The target is a DUF3173 domain-containing protein from Enterococcus.

Target sequence: MLTISVDDLVKMGYPKQTAQNIYKQVRYNLVADGYNIYKNKQIRQVPTKAVEKVLGYSLSGDTEGEKNAQN

Starting nanobody, numbered sequentially rather than by an antibody scheme: QVQLVESGGGSVQPGESLRLSCQASGRADTLTYMAWYRQAPGKQRELVARIIADRFISYGDSAWGRFTISRDNTRNTVYLQMTSLNVEDTAVYYCNGRTHPLPGFPGAENYWGRGTQVTVSS

In silico complex, binder last:
């Protein structure tokens, strides 16, 4: 999956307000990085990698923080 | 409250396949993160595979290309299809379910099964 919506964040276990705040931060970061298409509030999906940057957590690939389960 | 019960373990020869099942009961629909871990004697428990929100799949280095995780929410069951097994895959395999992928997230719950033994030997 290359993009993530607010609903996807809710399905991951984030409360709705938190998911909305994460999504807004991701859009903000993308616009700040020069991706002006994300000024359009009709866009309801953002790149997964941009979300991972805000979360500090990988959704695919690198699982460094999961390699040794916490008991 | 959730209970996780693994099954499908057993003894096989190198190169053979096994499918593990993890049956979840109780409030299983709250488990947004499902994973398989394994622990060989004298080793730390390690991630084999996990699935988040029924969409985001990741594999541990030892499993990549050989194992497949899948989830059937109508049966509240998570599977691990293991192929091309070798002796180094011998371990107790544990099912893990969490209500959030971050274990320190406020209110997050974390559940473990008792494990199922997989033994690969000639």
């Amino acid at each position: 999956m290359l993009t993530i919506s607010v609903d996807d964040l809710v399905k991951m276990g984030y409360p709705k307000q938190t998911a909305q705040n994460i999504y807004k931060q991701v859009r903000y970061n993308l616009v700040a990085d020069g991706y002006n298409i994300y000024k359009n509030k009709q866009i309801r999906q953002v790149p997964t990698k941009a979300v991972e940057k805000v979360l500090g957590y990988s959704l695919s690939g690198d699982t460094e923080g999961e390699k040794n389960a916490q008991n | 409250q959730v209970q996780l019960v693994e099954s499908g373990g057993g003894s096989v020869q190198p190169g053979e396949s096994l499918r593990l099942s993890c049956q979840a009961s109780g409030r299983a629909d709250t488990l947004t993160y499902m994973a398989w871990y394994r622990q060989a004697p004298g080793k730390q428990r390690e991630l084999v595979a996990r699935i988040i929100a029924d969409r985001f799949i990741s594999y541990g280095d030892s499993a990549w290309g050989r194992f497949t995780i899948s989830r059937d929410n109508t049966r509240n069951t998570v599977y691990l299809q293991m192929t091309s097994l070798n002796v180094e895959d011998t371990a107790v395999y544990y099912c893990n379910g969490r209500t959030h992928p971050l274990p320190g997230f406020p209110g997050a719950e974390n559940y473990w099964g008792r494990g199922t033994q997989v033994t690969v030997s000639s």

All structures here are computed, as is every verdict on whether a change helps, hurts or leaves binding alone; nothing is measured.

Trial 1 makes two substitutions in the starting design, our initial reference: F56I in CDR2 and P101N in CDR3. F56 rests against the target's M1, I4 and L59, and P101 against its M12 and Y57. The variant is predicted to bind worse, and it has no reliable pose from which to read new contacts. Both sites are largely hydrophobic, so losing the aromatic ring or introducing a polar amide could each be responsible.

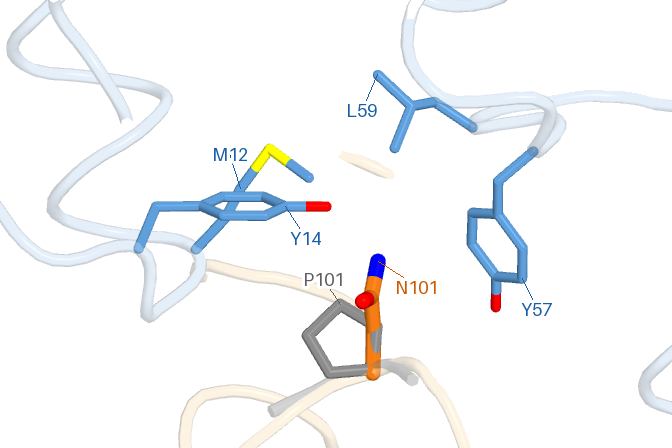
P101N overlaid on the reference pose near target M12, Y14, Y57 and L59, with the old side chain gray, the new one orange and target residues blue. Each close-up shows one of several predicted models, with close polar atoms joined by dashes; the text counts only contacts that most of the models share.

Trial 2 tries R55K in CDR2, where the arginine forms a salt bridge with target D8 and leans on M1. Predicted binding is worse, and the nanobody's placement is uncertain. Lysine keeps the positive charge, so charge alone apparently does not secure this contact in the starting design.

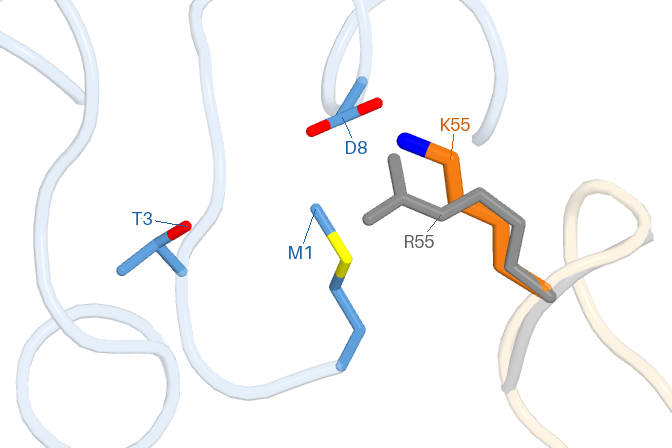
R55K overlaid on the reference pose, with target M1, T3 and D8.

Trial 3 pairs R55K, at that same D8 salt bridge, with T32S in CDR1. T32 touches target M12 and hydrogen bonds to its backbone. This combination is predicted to bind better and becomes the reference. S32 keeps both interactions, while K55 holds the salt bridge and adds a hydrogen bond to the backbone of target T3. The nanobody's F56 also picks up target L2.

The only difference from trial 2 is one methyl group at position 32. Removing it may let the loops settle more closely onto the target, though we cannot tell whether serine would help without the lysine.

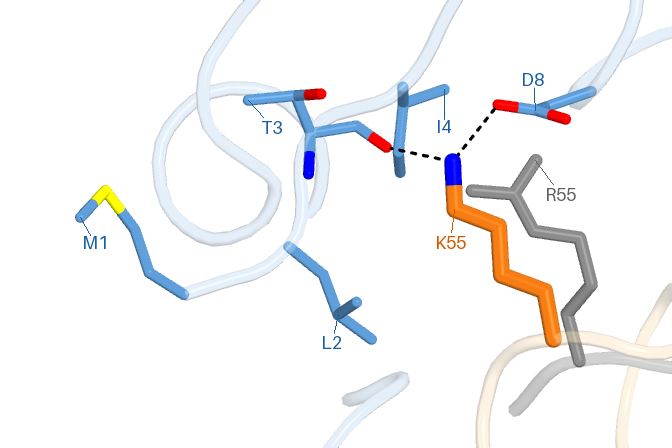
R55K alongside target M1, L2, T3, I4 and D8.

Trial 4 puts H100F into CDR3, replacing a histidine that lies against target G13 and Y14. The variant is predicted to bind much worse, with no dependable pose. Glycine leaves the target's backbone exposed here, and a compact, polar imidazole may suit that surface better than a larger ring that cannot hydrogen bond.

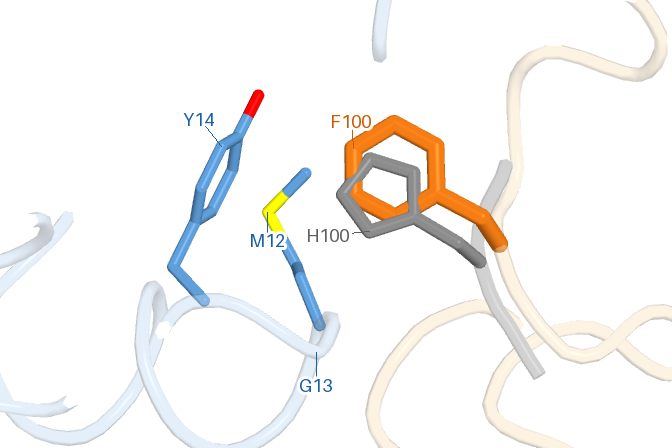
H100F next to target M12, G13 and Y14.

Trial 5 combines R50Y and F56L, both in CDR2. R50 makes a salt bridge with target E66, hydrogen bonds to the backbone of target S58 and L59, and also rests on L59 and E66. F56 sits among the target's L2, I4, T48 and L59. Much worse binding is predicted, and no convincing complex emerges. Tyrosine cannot reproduce arginine's charge and multiple hydrogen bond donors, and leucine covers less surface than phenylalanine. Either loss could matter.

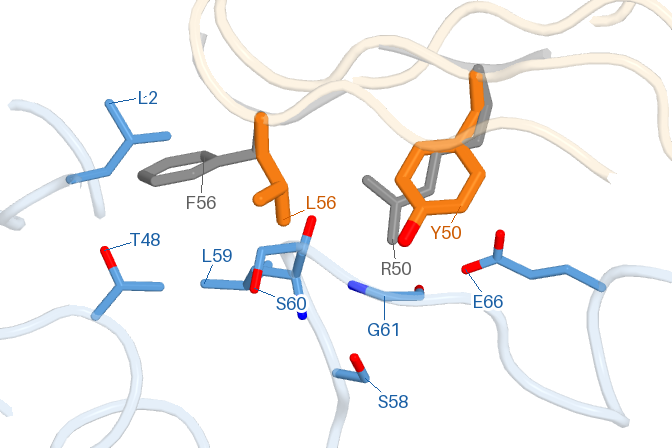
F56L and R50Y overlaid on the reference pose, with target L2, T48, S58, L59, S60, G61 and E66.

Trial 6 is F56Y alone, adding a hydroxyl to the ring that contacts target L2, I4, T48 and L59. It is predicted to bind far worse, and its pose is unreliable. The likely explanation is a snug, mostly nonpolar site, where a hydroxyl would be crowded or would shed water without finding a good partner.

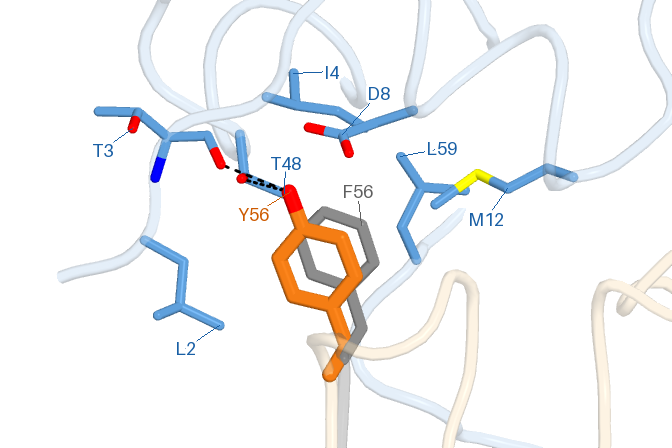
F56Y among target L2, T3, I4, D8, M12, T48 and L59.

Trial 7 takes F56Y, in that same site, and adds F105G in CDR3, where the phenylalanine covers target Y14 and P15. Again the prediction is far worse binding with no settled pose. Glycine removes a whole contact surface and loosens the loop, but F56Y is so costly by itself that this says little about position 105.

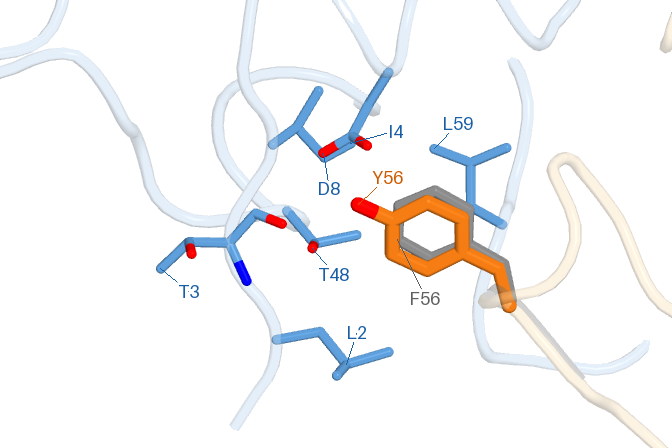
F56Y overlaid on the reference pose, with target L2, T3, I4, D8, T48 and L59.

Trial 8 introduces A53E in CDR2, where the alanine's methyl group meets target K11 and M12. The nearby lysine offers a possible salt bridge, but the variant is predicted to bind much worse and cannot be placed with confidence. Glutamate may simply be too big for a close approach to this helix, and the target's D8 could repel it.

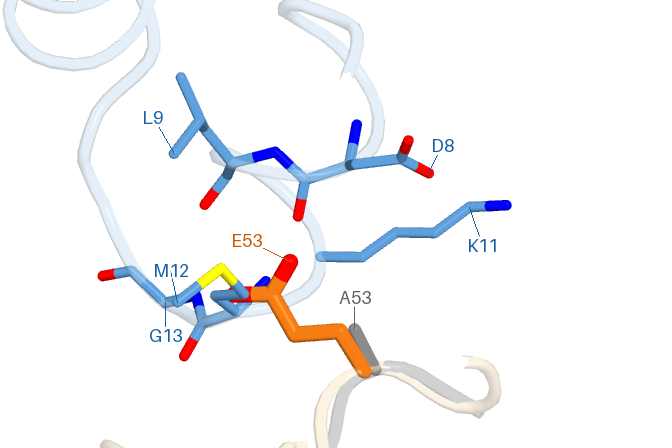
A53E overlaid on the reference pose, with target D8, L9, K11, M12 and G13.

Trial 9 makes R50T and P101F. The arginine engages target E66 and the backbone of target S58 and L59, while the proline contacts target M12 and Y57. The pair is predicted to bind worse, with an uncertain pose. Threonine is probably too short to replace the arginine's polar contacts, although the bulky phenylalanine could also be at fault.

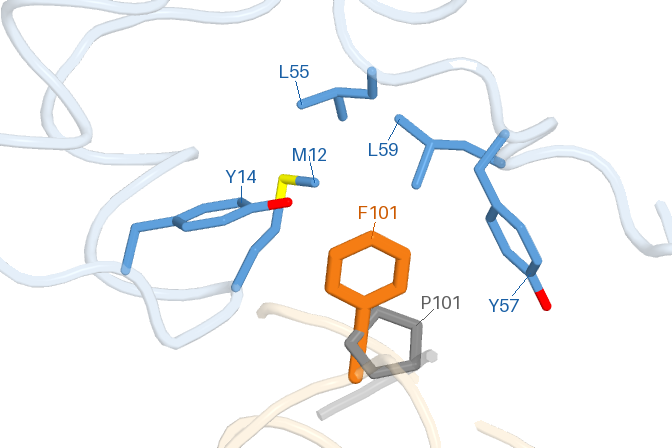
P101F beside target M12, Y14, L55, Y57 and L59.

Trial 10 changes only the proline that touches target M12 and Y57, with P101L. Better binding is predicted, so this becomes the reference, carrying T32S and R55K with it. L101 keeps both neighbors, reaches target Y14 as well, and forms a backbone-to-backbone hydrogen bond with M12. Leucine plausibly fills this hydrophobic patch more fully, and unlike proline it has a backbone NH to donate. Asparagine and phenylalanine have one too, but both were tried only alongside other substitutions.

The surrounding contacts shift. The nanobody's S32 trades its hydrogen bond with the backbone of target M12 for one with that of K11, its Y33 and Y37 gain hydrogen bonds to target E66, and its R50 lets go of target L59.

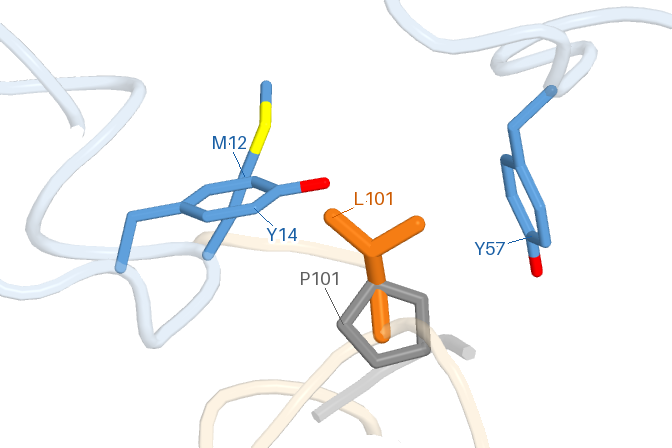
P101L with target M12, Y14 and Y57.

Trial 11 combines M34L in CDR1 with L102K in CDR3. M34 has no consistent contact with the target, whereas L102 lies on target Y57. This variant is predicted to bind far worse and lacks a trustworthy pose. Position 34 usually points into a nanobody's core, so it could act through loop shape, while position 102 swaps a hydrophobic contact residue for a charged one. The trial cannot separate the two.

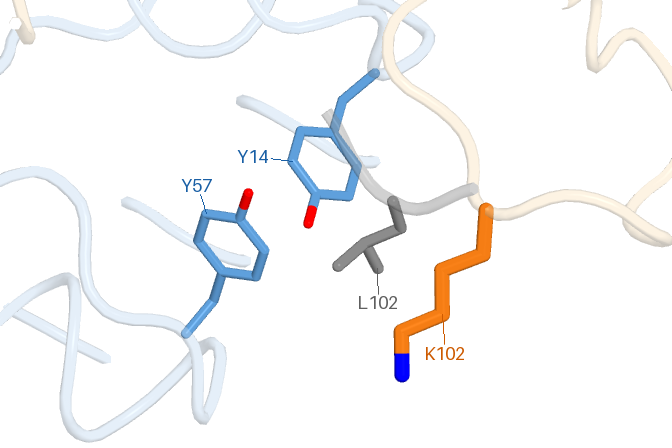
L102K overlaid on the reference pose, with target Y14 and Y57.

Trial 12 tests S32L with R50Y. In the current reference, S32 touches target M12 and hydrogen bonds to the backbone of K11 and G13. R50 now lies against target Y57, hydrogen bonding to it and to the backbone of target S58. Predicted binding is much worse, and the pose is unresolved. Leucine removes the hydroxyl and adds bulk close to the target's backbone, and tyrosine probably cannot stand in for the arginine, so both are suspects.

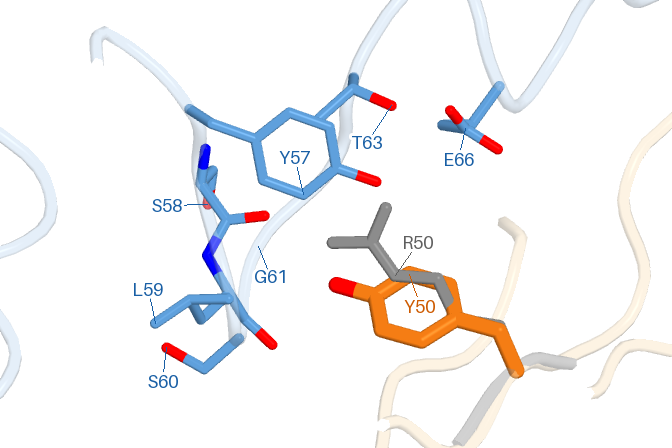
R50Y overlaid on the reference pose, with target Y57, S58, L59, S60, G61, T63 and E66.

Trial 13 makes R50G and A53D. R50 is held against target Y57 and the backbone of target S58, and A53 touches target K11. The result is far worse predicted binding, without a credible pose. Glycine gives up all of the arginine's side-chain contacts, and aspartate puts an acid where glutamate already fared badly. Either might be enough.

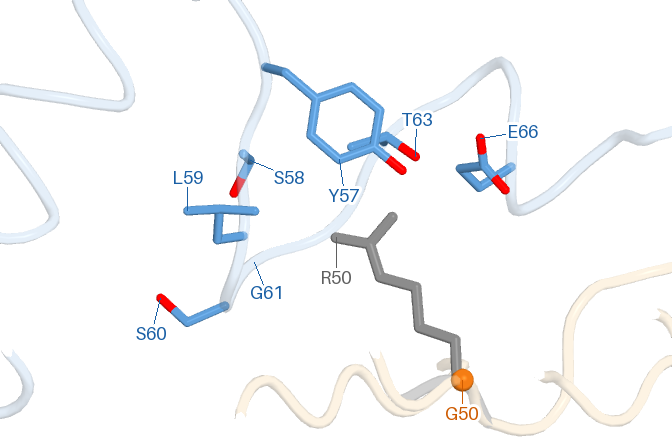
R50G overlaid on the reference pose, with target Y57, S58, L59, S60, G61, T63 and E66.

Trial 14 pairs Y33H in CDR1 with R50Y. Y33 rests on target E66 and hydrogen bonds to it, while R50 holds target Y57 and the S58 backbone. The variant is predicted to bind much worse, with no clear placement. The shorter histidine may not reach E66. R50Y has now appeared in three poor variants, which casts suspicion on it, though it has never been isolated.

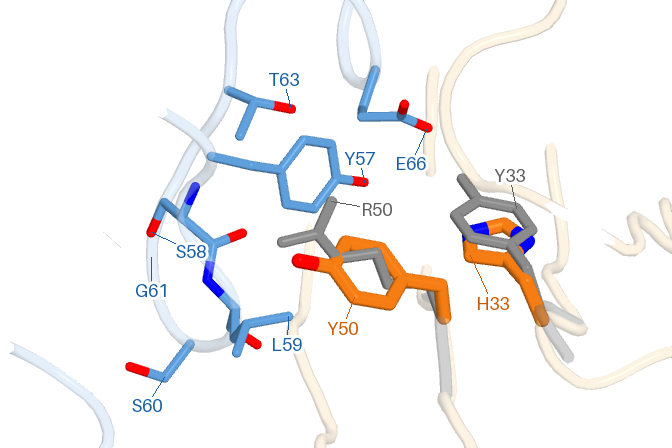
R50Y and Y33H overlaid on the reference pose, with target Y57, S58, L59, S60, G61, T63 and E66.

Trial 15 brings in two aromatics, S32Y and L102F. The serine sits at the target's K11 to G13 backbone, and the leucine against target Y57. Far worse binding is predicted, and the pose is again doubtful. Phenylalanine could in principle stack on Y57, but tyrosine is probably too large for the serine's place and may mask any such benefit.

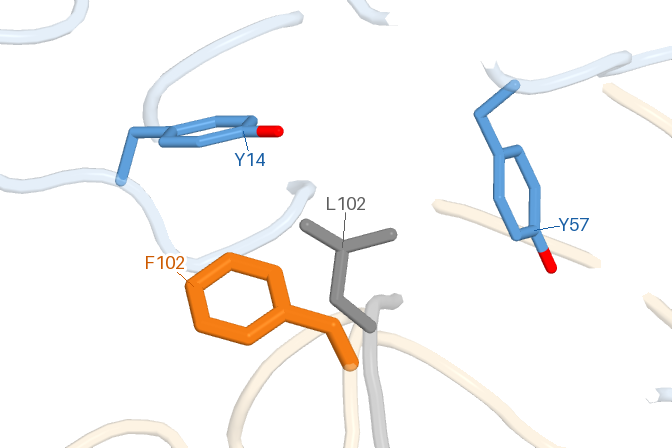
L102F overlaid on the reference pose, with target Y14 and Y57.

Trial 16 tests L102K by itself, replacing the leucine on target Y57. It is predicted to bind much worse, with no reliable pose, so M34L is not needed to explain trial 11. In this version of the loop, lysine apparently cannot make up for the leucine's hydrophobic contact.

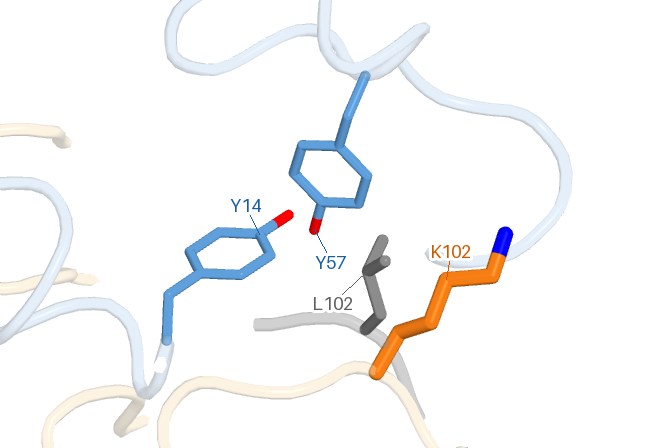
L102K overlaid on the reference pose, near target Y14 and Y57.

Trial 17 combines F56Y with S58M in CDR2. F56 now contacts target L2, I4, M12 and L59, and the nanobody's S58 only grazes target S60 and G61. The pair is predicted to bind far worse and gives no firm pose. The hydroxyl at position 56 is again the likely burden, and whatever extra surface methionine offers does not offset it.

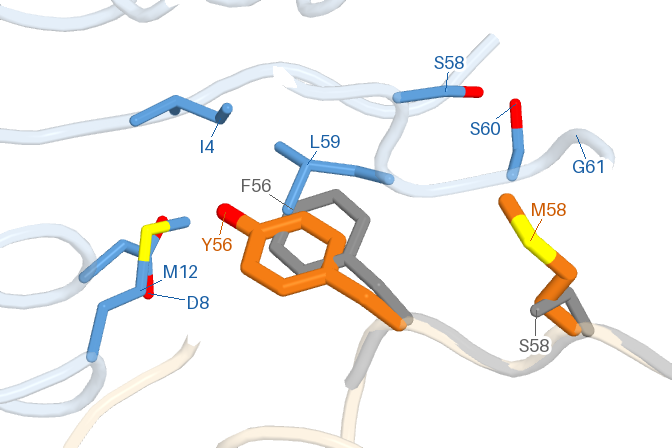
F56Y and S58M overlaid on the reference pose, with target I4, D8, M12, S58, L59, S60 and G61.

Trial 18 makes L102K together with G104D, also in CDR3. L102 lies on target Y57, and G104 has no lasting contact with the target. This variant is predicted to bind better, and both substitutions enter the reference. K102 stays against Y57 and adds a hydrogen bond to the backbone of target L55. The nanobody's L101 gains a backbone hydrogen bond to target Y57 and its S58 settles against target G61, while its Y37 loses the hydrogen bond to target E66.

Compared with trial 16, G104D reverses the outcome, yet D104 makes no consistent target contact, so the contacts do not explain the rescue. Aspartate might stiffen the loop or balance the lysine's charge. Its effect without K102 is untested.

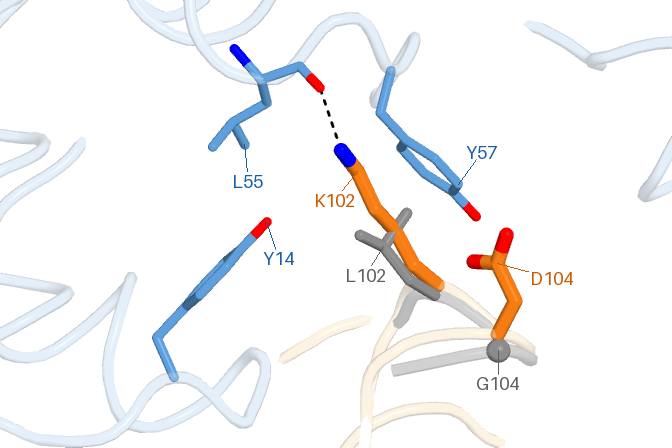
L102K and G104D, with target Y14, L55 and Y57.

Trial 19 tries S32F and A53T. S32 hydrogen bonds to the backbone of target K11 and G13 and touches M12, and A53 nestles against target K11 and M12. Predicted binding is much worse, with no well-defined pose. Both substitutions add bulk against the same short stretch of target, and phenylalanine also removes the hydroxyl, so crowding or lost hydrogen bonds are reasonable guesses.

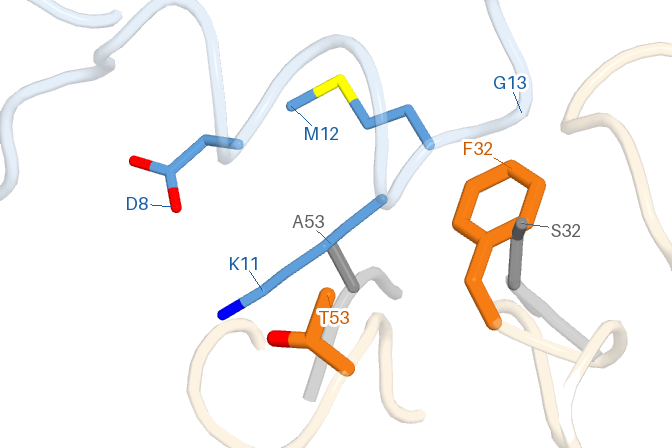
S32F and A53T overlaid on the reference pose, with target D8, K11, M12 and G13.

The best design overall is the one from trial 18, carrying T32S, R55K, P101L, L102K and G104D. It is predicted to bind far better than the starting nanobody, although its modelled interface is only moderately confident.

Final sequence: QVQLVESGGGSVQPGESLRLSCQASGRADTLSYMAWYRQAPGKQRELVARIIADKFISYGDSAWGRFTISRDNTRNTVYLQMTSLNVEDTAVYYCNGRTHLKPDFPGAENYWGRGTQVTVSS

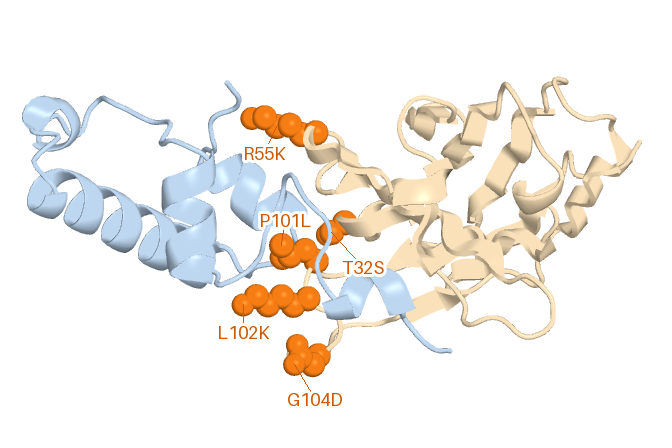
The whole final complex, with the target pale blue, the binder pale orange and side chains that differ from the start shown as orange spheres.

For this target, the predictions favor nonpolar cover on two patches that share its M12. The target's L2, I4, M12 and L59 take phenylalanine at binder position 56, where even an added hydroxyl is costly. Its M12, Y14 and Y57 take leucine at binder position 101, which also offers backbone hydrogen bonds. Beside these, the binder's H100 and F105 flank target Y14, and phenylalanine is a poor replacement for the histidine.

Against the target's K11 to G13 stretch, the predictions favor small residues: serine at binder position 32 and alanine at 53. Avoid acids at 53 and bulk at either position, bearing in mind that only A53E was tested alone.

The polar contacts in the final model come from the binder's K55 at target D8, its Y33 and R98 at target E66, and its R50 at target Y57 and the S58 backbone. Every variant lacking R50 is predicted to bind worse, though each carries a second change. Finally, keep the binder's pairs together: K55 is favored with S32, and K102 with D104, while either lysine introduced alone is predicted to weaken binding.